A binder at this site has to handle charged side chains, exposed backbone and small nonpolar patches all at once. The target is a putative nitrite reductase small subunit from Sarcocystidae. It presents a pair of short strands joined by an acidic turn, beside loops that mix proline, valine and leucine with basic residues. Covering the nonpolar groups displaces water from their polar neighbours, which then need new partners.

Target sequence: METQIDSEGRVWYAAYSVEEVQRRPRRMVIDEQPVALWIWKNTPFAVDANCYHAGGALEQAVDIEEVSGQACIRCPLHRYVISIETGESFYQPVEFEKCPQTGKMVPVPLPWKSKGVKQRPHLAKVEGQRVWISLVPRKQPVASDKYAVATLNRE

The binder is a nanobody (VHH), starting from: QVQLVESGGGLVQAGGSLRLSCAASGSTSSINNMGWYRQAPGKQRELVAVILSNGKTFYADSVEGRSTISSDNAKNTVYLQLSSLKPEDTAVYYCNALVVSIGSRGSSTAYWGQGTQVTVSS

Folding the sequences together gives this model.
């Protein structure tokens, strides 16, 4: 796999072209670690490809939405909201209020809340119309680590 | 914070060998990789060698076959063995450590030692 080492010692692995990632999110395996990539507003992002909750394939999440000022995706298995910028997982609690016209209880959304970092973020950059990735090592535990294997053993 | 102290530099004749050492202290458990760089007068600092926390190594073409980077994780120390030294290897050699922060958008910080002079005479 093509690599570069920058002036500060980061190891960068060559990934897909910018055009390829713009067409759809991509999945790749670097040093036996599956990583997913997106581009949003001309900025590349990378996180562990397998969702921290149940190992869902995050590169299948093509729609990016802004949640709490961050680019987020929804895991295809259980719709967990994950920031591709920080690896935070967000949820939106609801409360039920009585509709004065019908008497029925209706859900009213509350502000988004963060569960903290659940999906390991990796470094990404664009150079020469190509996305490059630098892996964040698994010294500090993150919930996605338990699914960070090249071949996920699931149905 | 990480502090790095290089040692082992000095004057050596061409064809000789040196072993450089870099001892890391402080928040060493968060170090992602360590490496050696060198800067000759009037030149930009250039990579010599890098060792990752999993033991994988990378070398600059100019020193491949003449250098070995290794680590002693129990001592938080990285070594650079230089052999078959040439006058063009004369430079200040800097140790580097890279720390990657997860909770701040995957940012990274590089720490540098003060450098150790290697002078290779003809």
């Amino acid at each position: 796999m093509e690599t570069q080492i920058d002036s500060e010692g980061r190891v960068w692995y060559a990934a897909y072209s910018v055009e390829e990632v713009q067409r759809r999110p991509r999945r790749m395996v670097i040093d036996e670690q599956p990583v997913a990539l997106w581009i949003w507003k001309n900025t590349p992002f990378a996180v562990d490809a397998n969702c921290y909750h149940a190992g869902g394939a995050l590169e299948q999440a093509v729609d990016i939405e802004e949640v709490s000022g961050q680019a987020c995706i929804r895991c295809p298995l259980h719709r967990y909201v994950i920031s591709i910028e920080t690896g935070e997982s967000f949820y939106q609690p609801v409360e039920f209020e009585k509709c004065p016209q019908t008497g029925k209880m209706v859900p009213v959304p509350l502000p988004w809340k963060s569960k903290g970092v659940k999906q390991r973020p990796h470094l990404a950059k664009v150079e020469g119309q190509r996305v490059w990735i630098s892996l964040v090592p698994r010294k500090q535990p993150v919930a996605s680590d338990k699914y960070a294997v090249a071949t996920l053993n699931r149905e | 914070q990480v502090q790095l102290v290089e040692s082992g530099g000095g004057l050596v004749q061409a064809g000789g060998s040196l072993r450089l050492s870099c001892a890391a202290s402080g928040s060493t458990s968060s170090i992602n990789n360590m490496g050696w760089y060198r800067q000759a007068p009037g030149k930009q600092r250039e990579l010599v060698a890098v060792i990752l926390s999993n033991g994988k190594t990378f070398y600059a073409d100019s020193v491949e076959g003449r250098s070995t980077i290794s680590s002693d994780n129990a001592k938080n120390t990285v070594y650079l063995q230089l052999s078959s030294l040439k006058p063009e290897d004369t430079a200040v050699y800097y140790c580097n450590a890279l720390v990657v922060s997860i909770g701040s958008r995957g940012s990274s910080t590089a720490y540098w030692g003060q450098g150790t002079q290697v002078t290779v005479s003809s």

All structures and binding effects described here are computational predictions, not measurements. Residues are numbered sequentially along each chain, with no antibody scheme. Mutations are always in the binder, and each variant is built on and compared with the parent, the best design so far.

## Variant 1: S108T

Ser108 in CDR3 hydrogen-bonds to the target's Arg10, and S108T adds a methyl group beside its hydroxyl. The variant ranks lower. Thr108 keeps the bond and also rests against Arg10, so the contacts do not explain the decline.

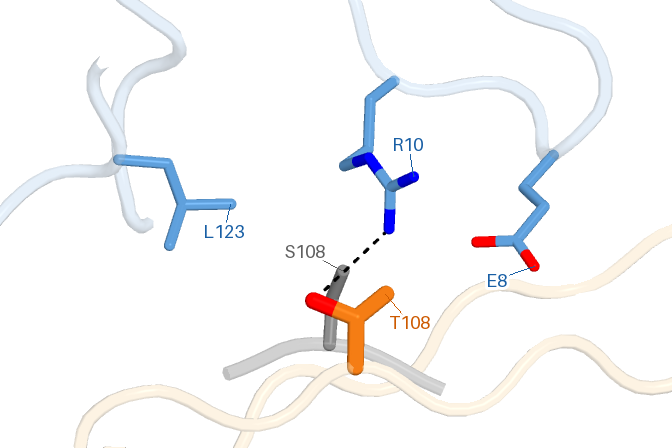
S108T near the target's Glu8, Arg10 and Leu123, with the old side chain gray, the new one orange and target residues blue. Here and below, any dashes link polar atoms that lie close in one sampled model; the description keeps to bonds found in a majority of the models.

## Variant 2: R105E and S107V

Both mutations are in CDR3, where Arg105 lies against the target's Thr86 and Ser107 has no lasting contact. Together they are expected to reduce affinity. Neither Glu105 nor Val107 engages the target steadily. Charge reversal or altered loop shape could be responsible, and the two cannot be separated here.

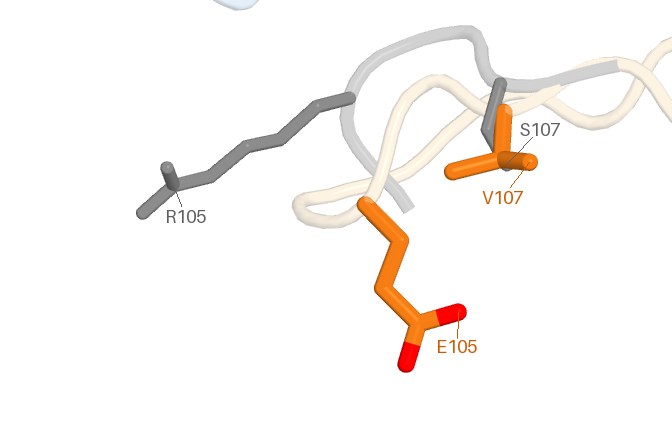
R105E and S107V, with the old binder laid onto the new pose and no target residue close enough to draw.

## Variant 3: N96I

Asn96 at the base of CDR3 hydrogen-bonds to the backbone of the target's Glu8. Replacing it with nonpolar isoleucine is predicted to be advantageous. Ile96 packs against Glu8 and the binder's Tyr37 gains contact with target Gly9, although binder Arg105 leaves Thr86. Closer packing around the turn may outweigh the lost bond. This variant becomes the parent.

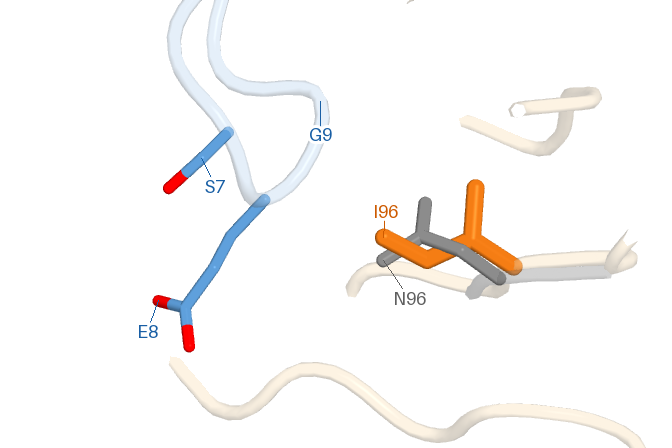
N96I beside the target's Ser7, Glu8 and Gly9.

## Variant 4: L98H and A110L

In CDR3, Leu98 rests on the target's Arg10 and Ala110 on its Glu8. Introducing histidine and leucine is predicted to be severely damaging. The complex has no reliable arrangement, so new contacts cannot be assigned. Crowding at the turn is plausible, but neither mutation can be blamed individually.

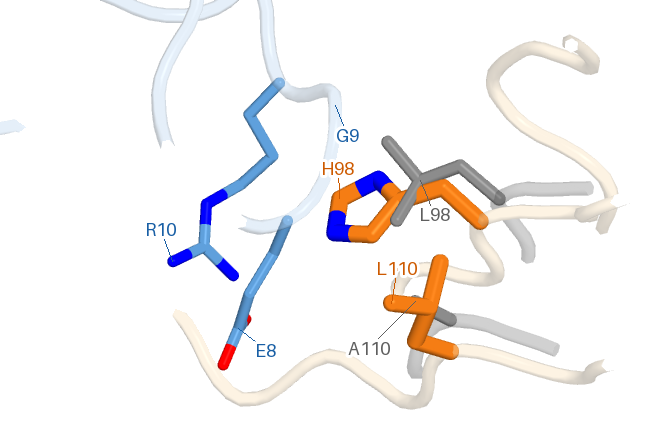
L98H and A110L with the target's Glu8, Gly9 and Arg10.

## Variant 5: S29F

Ser29 in CDR1 makes a backbone hydrogen bond to the target's Lys139. With phenylalanine here, the design ranks lower. Phe29 only grazes Lys139, and the binder's Val100 loses contact with target Val136. The ring may shift the binder slightly in this parent.

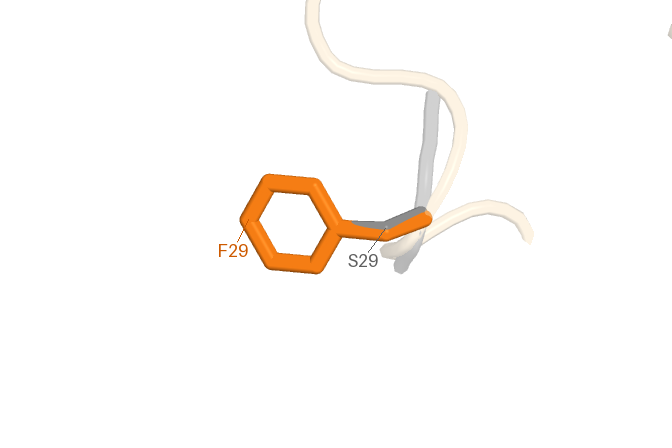
S29F, with no target residue close enough to draw.

## Variant 6: N32E

Asn32 in CDR1 lies against the target's Pro137, and N32E makes it longer and negatively charged. The mutation is expected to reduce affinity. Glu32 still touches Pro137 but forms no salt bridge with nearby Lys139. A partly buried carboxylate without a partner is a possible cost.

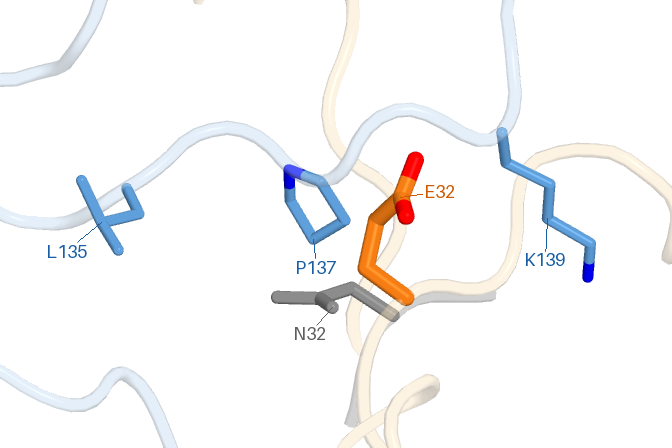
N32E near the target's Leu135, Pro137 and Lys139.

## Variant 7: F58W

Phe58 in CDR2 covers the target's Ile5 and Val11, and F58W enlarges its ring. The variant ranks far lower, with no dependable binding geometry. Phenylalanine probably fits this nonpolar strand surface closely enough that an indole cannot be accommodated.

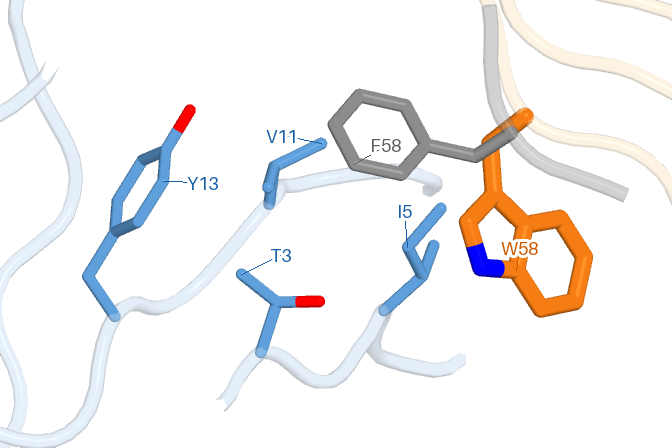
F58W with the target's Thr3, Ile5, Val11 and Tyr13.

## Variant 8: L52F

Leu52, also in CDR2, makes only glancing contact with the target's Val11. Phenylalanine in its place is expected to reduce affinity sharply. The binder's placement becomes too uncertain to read contacts from. The rigid ring may not fit, so a light contact need not mean spare room.

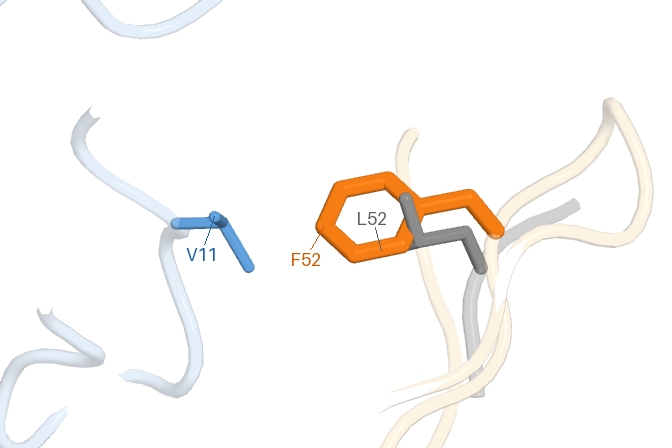
L52F beside the target's Val11.

## Variant 9: G106L

Gly106 in CDR3 just brushes the target's Leu123, and G106L gives it a branched nonpolar side chain. This is expected to enhance affinity. Leu106 nestles against the target's Pro121, His122, Leu123 and Val136. The binder's Ile102 also gains packing on Arg120 and Val136 and a backbone hydrogen bond to Gln140. Leucine appears to fill a vacant, largely hydrophobic patch and may steady the loop. The new parent carries N96I and G106L.

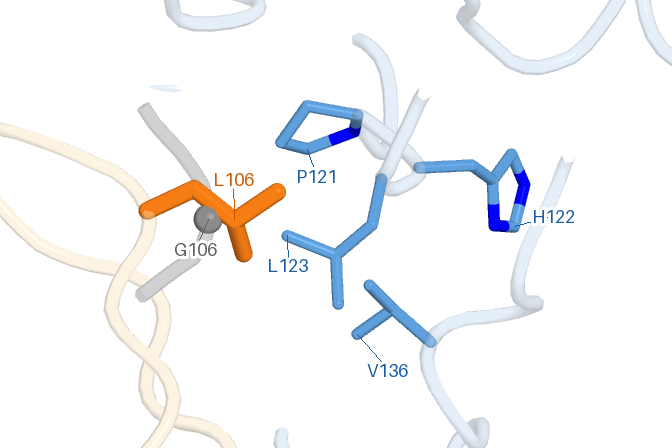
G106L with the target's Pro121, His122, Leu123 and Val136.

## Variant 10: S29F

S29F returns on the Leu106 parent, where Ser29 still bonds through its backbone to the target's Lys139. This time it is predicted to be tolerated, ranking about level. Phe29 keeps the bond and leans on Lys139 and Gln140. Its effect seems to depend on the rest of the binder, and the added contact brings no clear benefit. The parent keeps serine.

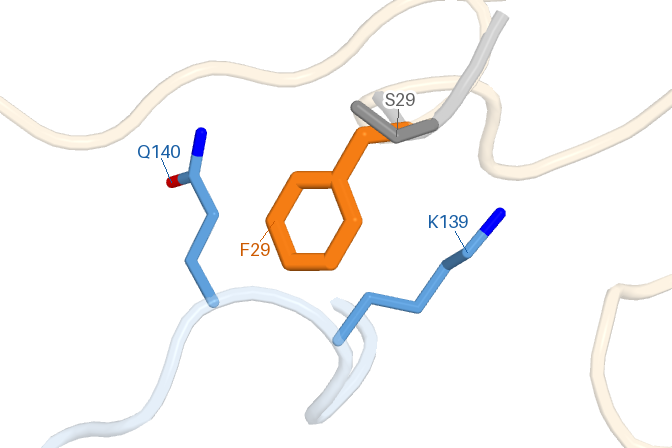
S29F beside the target's Lys139 and Gln140.

## Variant 11: N33T

Asn33 in CDR1 hydrogen-bonds to the backbone of the target's Gly9. Exchanging it for threonine leaves predicted affinity about the same. Thr33 hardly reaches Gly9, while the binder's Leu98 picks up contact with Glu8 and Gly9. That packing may offset the missing bond. The parent is unchanged.

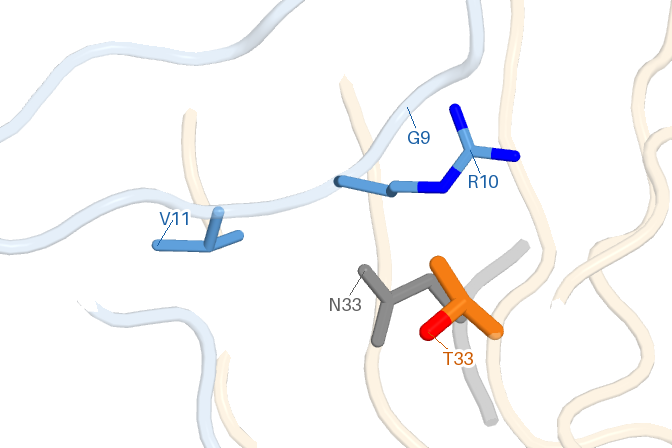
N33T near the target's Gly9, Arg10 and Val11.

## Variant 12: L106A

L106A trims the CDR3 leucine that sits among the target's Pro121, His122, Leu123 and Val136. The change is predicted to be damaging. Ala106 reaches only Pro121 and Leu123, and the binder's Ile102 loses its Arg120 contact and Gln140 bond. Both glycine and alanine rank below leucine, which suggests that filling the patch matters more than simply stiffening the backbone.

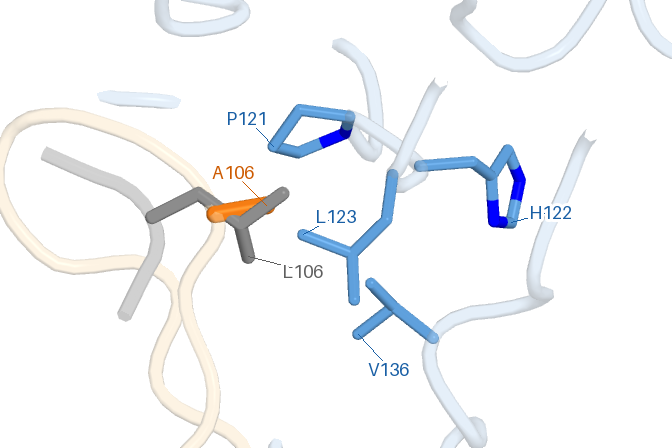
L106A with the target's Pro121, His122, Leu123 and Val136.

## Variant 13: I102H

Ile102 in CDR3 touches the target's Val117, Arg120, Pro121, Val136 and Gln140, and its backbone bonds to Gln140. The histidine variant ranks lower. His102 retains only the Pro121 contact. A flat, polar ring probably suits this mostly aliphatic surface less well than a branched hydrocarbon does.

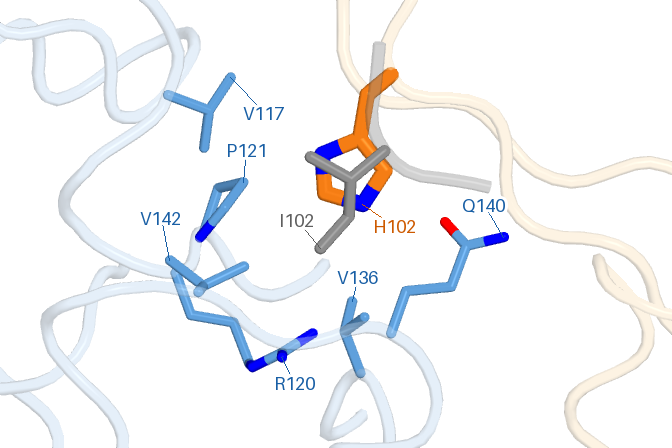
I102H with the target's Val117, Arg120, Pro121, Val136, Gln140 and Val142.

## Variant 14: S29G

S29G removes the side chain from the CDR1 serine whose backbone bonds to the target's Lys139. The mutation is predicted to be neutral and is not carried forward. Gly29 loses the bond and only skims Lys139. That bond therefore seems dispensable here, and its loss alone is unlikely to explain variant 5.

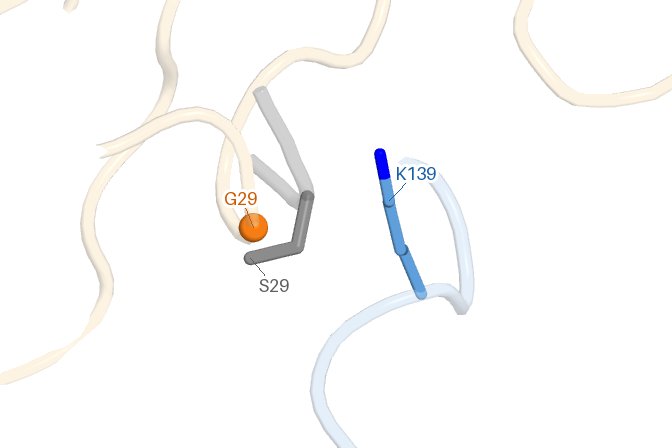
S29G beside the target's Lys139.

## Variant 15: S108M

In this parent, Ser108 in CDR3 bonds to the target's Arg10 through both backbone and side chain. Methionine is predicted to be tolerated, with no clear change in rank. Met108 keeps the backbone bond and stretches across Arg10, Leu123 and Val136, but the binder's Ile102 loses its Arg120 contact and Gln140 bond. The gains and losses may cancel. Serine stays.

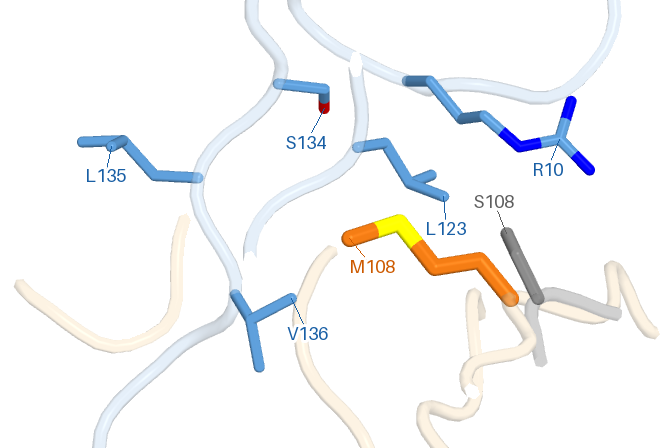
S108M with the target's Arg10, Leu123, Ser134, Leu135 and Val136.

## Variant 16: I96N and L98V

In CDR3, Ile96 rests on the target's Glu8 and Leu98 on its Arg10. One mutation restores the original asparagine and the other shortens the leucine. The pair is expected to enhance affinity, and this variant becomes the parent.

Asn96 regains its bond to the Glu8 backbone, and Val98 sits against Gly9 and Arg10. Elsewhere, the binder's Thr28 makes a backbone bond to Lys139, and its Val50 and Leu52 pack on Ile5 and Val11. Binder Tyr37 loses Ser7, and Ile102 loses its Arg120 contact and Gln140 bond. A smaller residue at 98 may let the turn settle closer and so favor asparagine at 96, but neither mutation is tested alone on this parent.

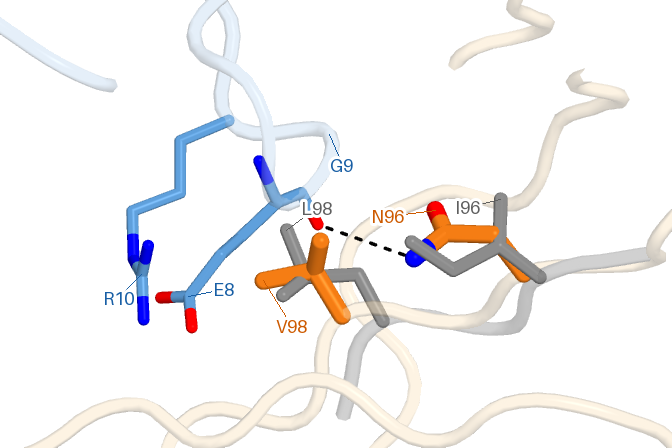
I96N and L98V with the target's Glu8, Gly9 and Arg10.

## What the predictions favor

Variant 16 is the best design overall and ranks far higher than the start, with a confidently predicted interface. Because position 96 has reverted, its net mutations are L98V and G106L.

Final sequence: QVQLVESGGGLVQAGGSLRLSCAASGSTSSINNMGWYRQAPGKQRELVAVILSNGKTFYADSVEGRSTISSDNAKNTVYLQLSSLKPEDTAVYYCNAVVVSIGSRLSSTAYWGQGTQVTVSS

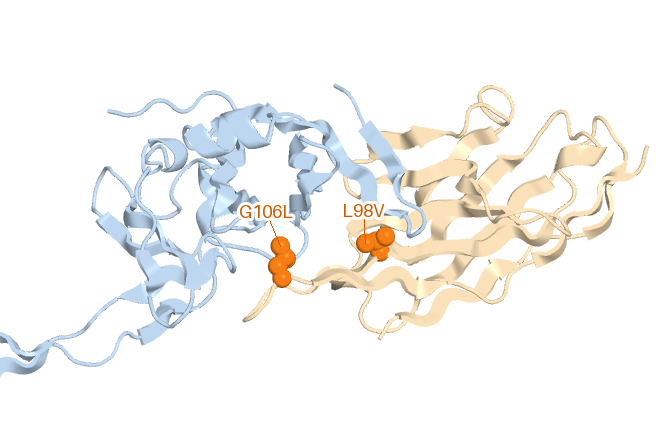
The final complex, with the target pale blue, the binder pale orange and side chains that differ from the start as orange spheres.

On the target's loops, the predictions favor branched aliphatic side chains from CDR3. Leu106 covers Pro121, His122 and Leu123 and is the best-supported gain, while Ile102 covers Val117, Pro121 and Val136. Shrinking 106 or putting histidine at 102 is disfavored.

At the target's Glu8–Gly9 turn, they favor compact residues and bonds to exposed backbone, supplied by the binder's Asn33, Tyr37 and Asn96, with Val98 and Ala110 alongside. The bonds at 33 and 96 can apparently be traded for packing, depending on the neighbours. Target Arg10 is met by Ser108, where methionine is tolerated and threonine fares worse on the starting design.

On the strand surface at Ile5 and Val11, the binder's Leu47, Val50, Leu52 and Phe58 provide nonpolar cover. Nearby, its Lys56 forms a salt bridge with target Asp31, though that pair is untested. Binder position 29 offers no predicted gain, and neutral asparagine is preferred to glutamate at 32. The changes most strongly disfavored add bulk over the strands and turn: larger rings at 52 or 58, or histidine at 98 together with leucine at 110.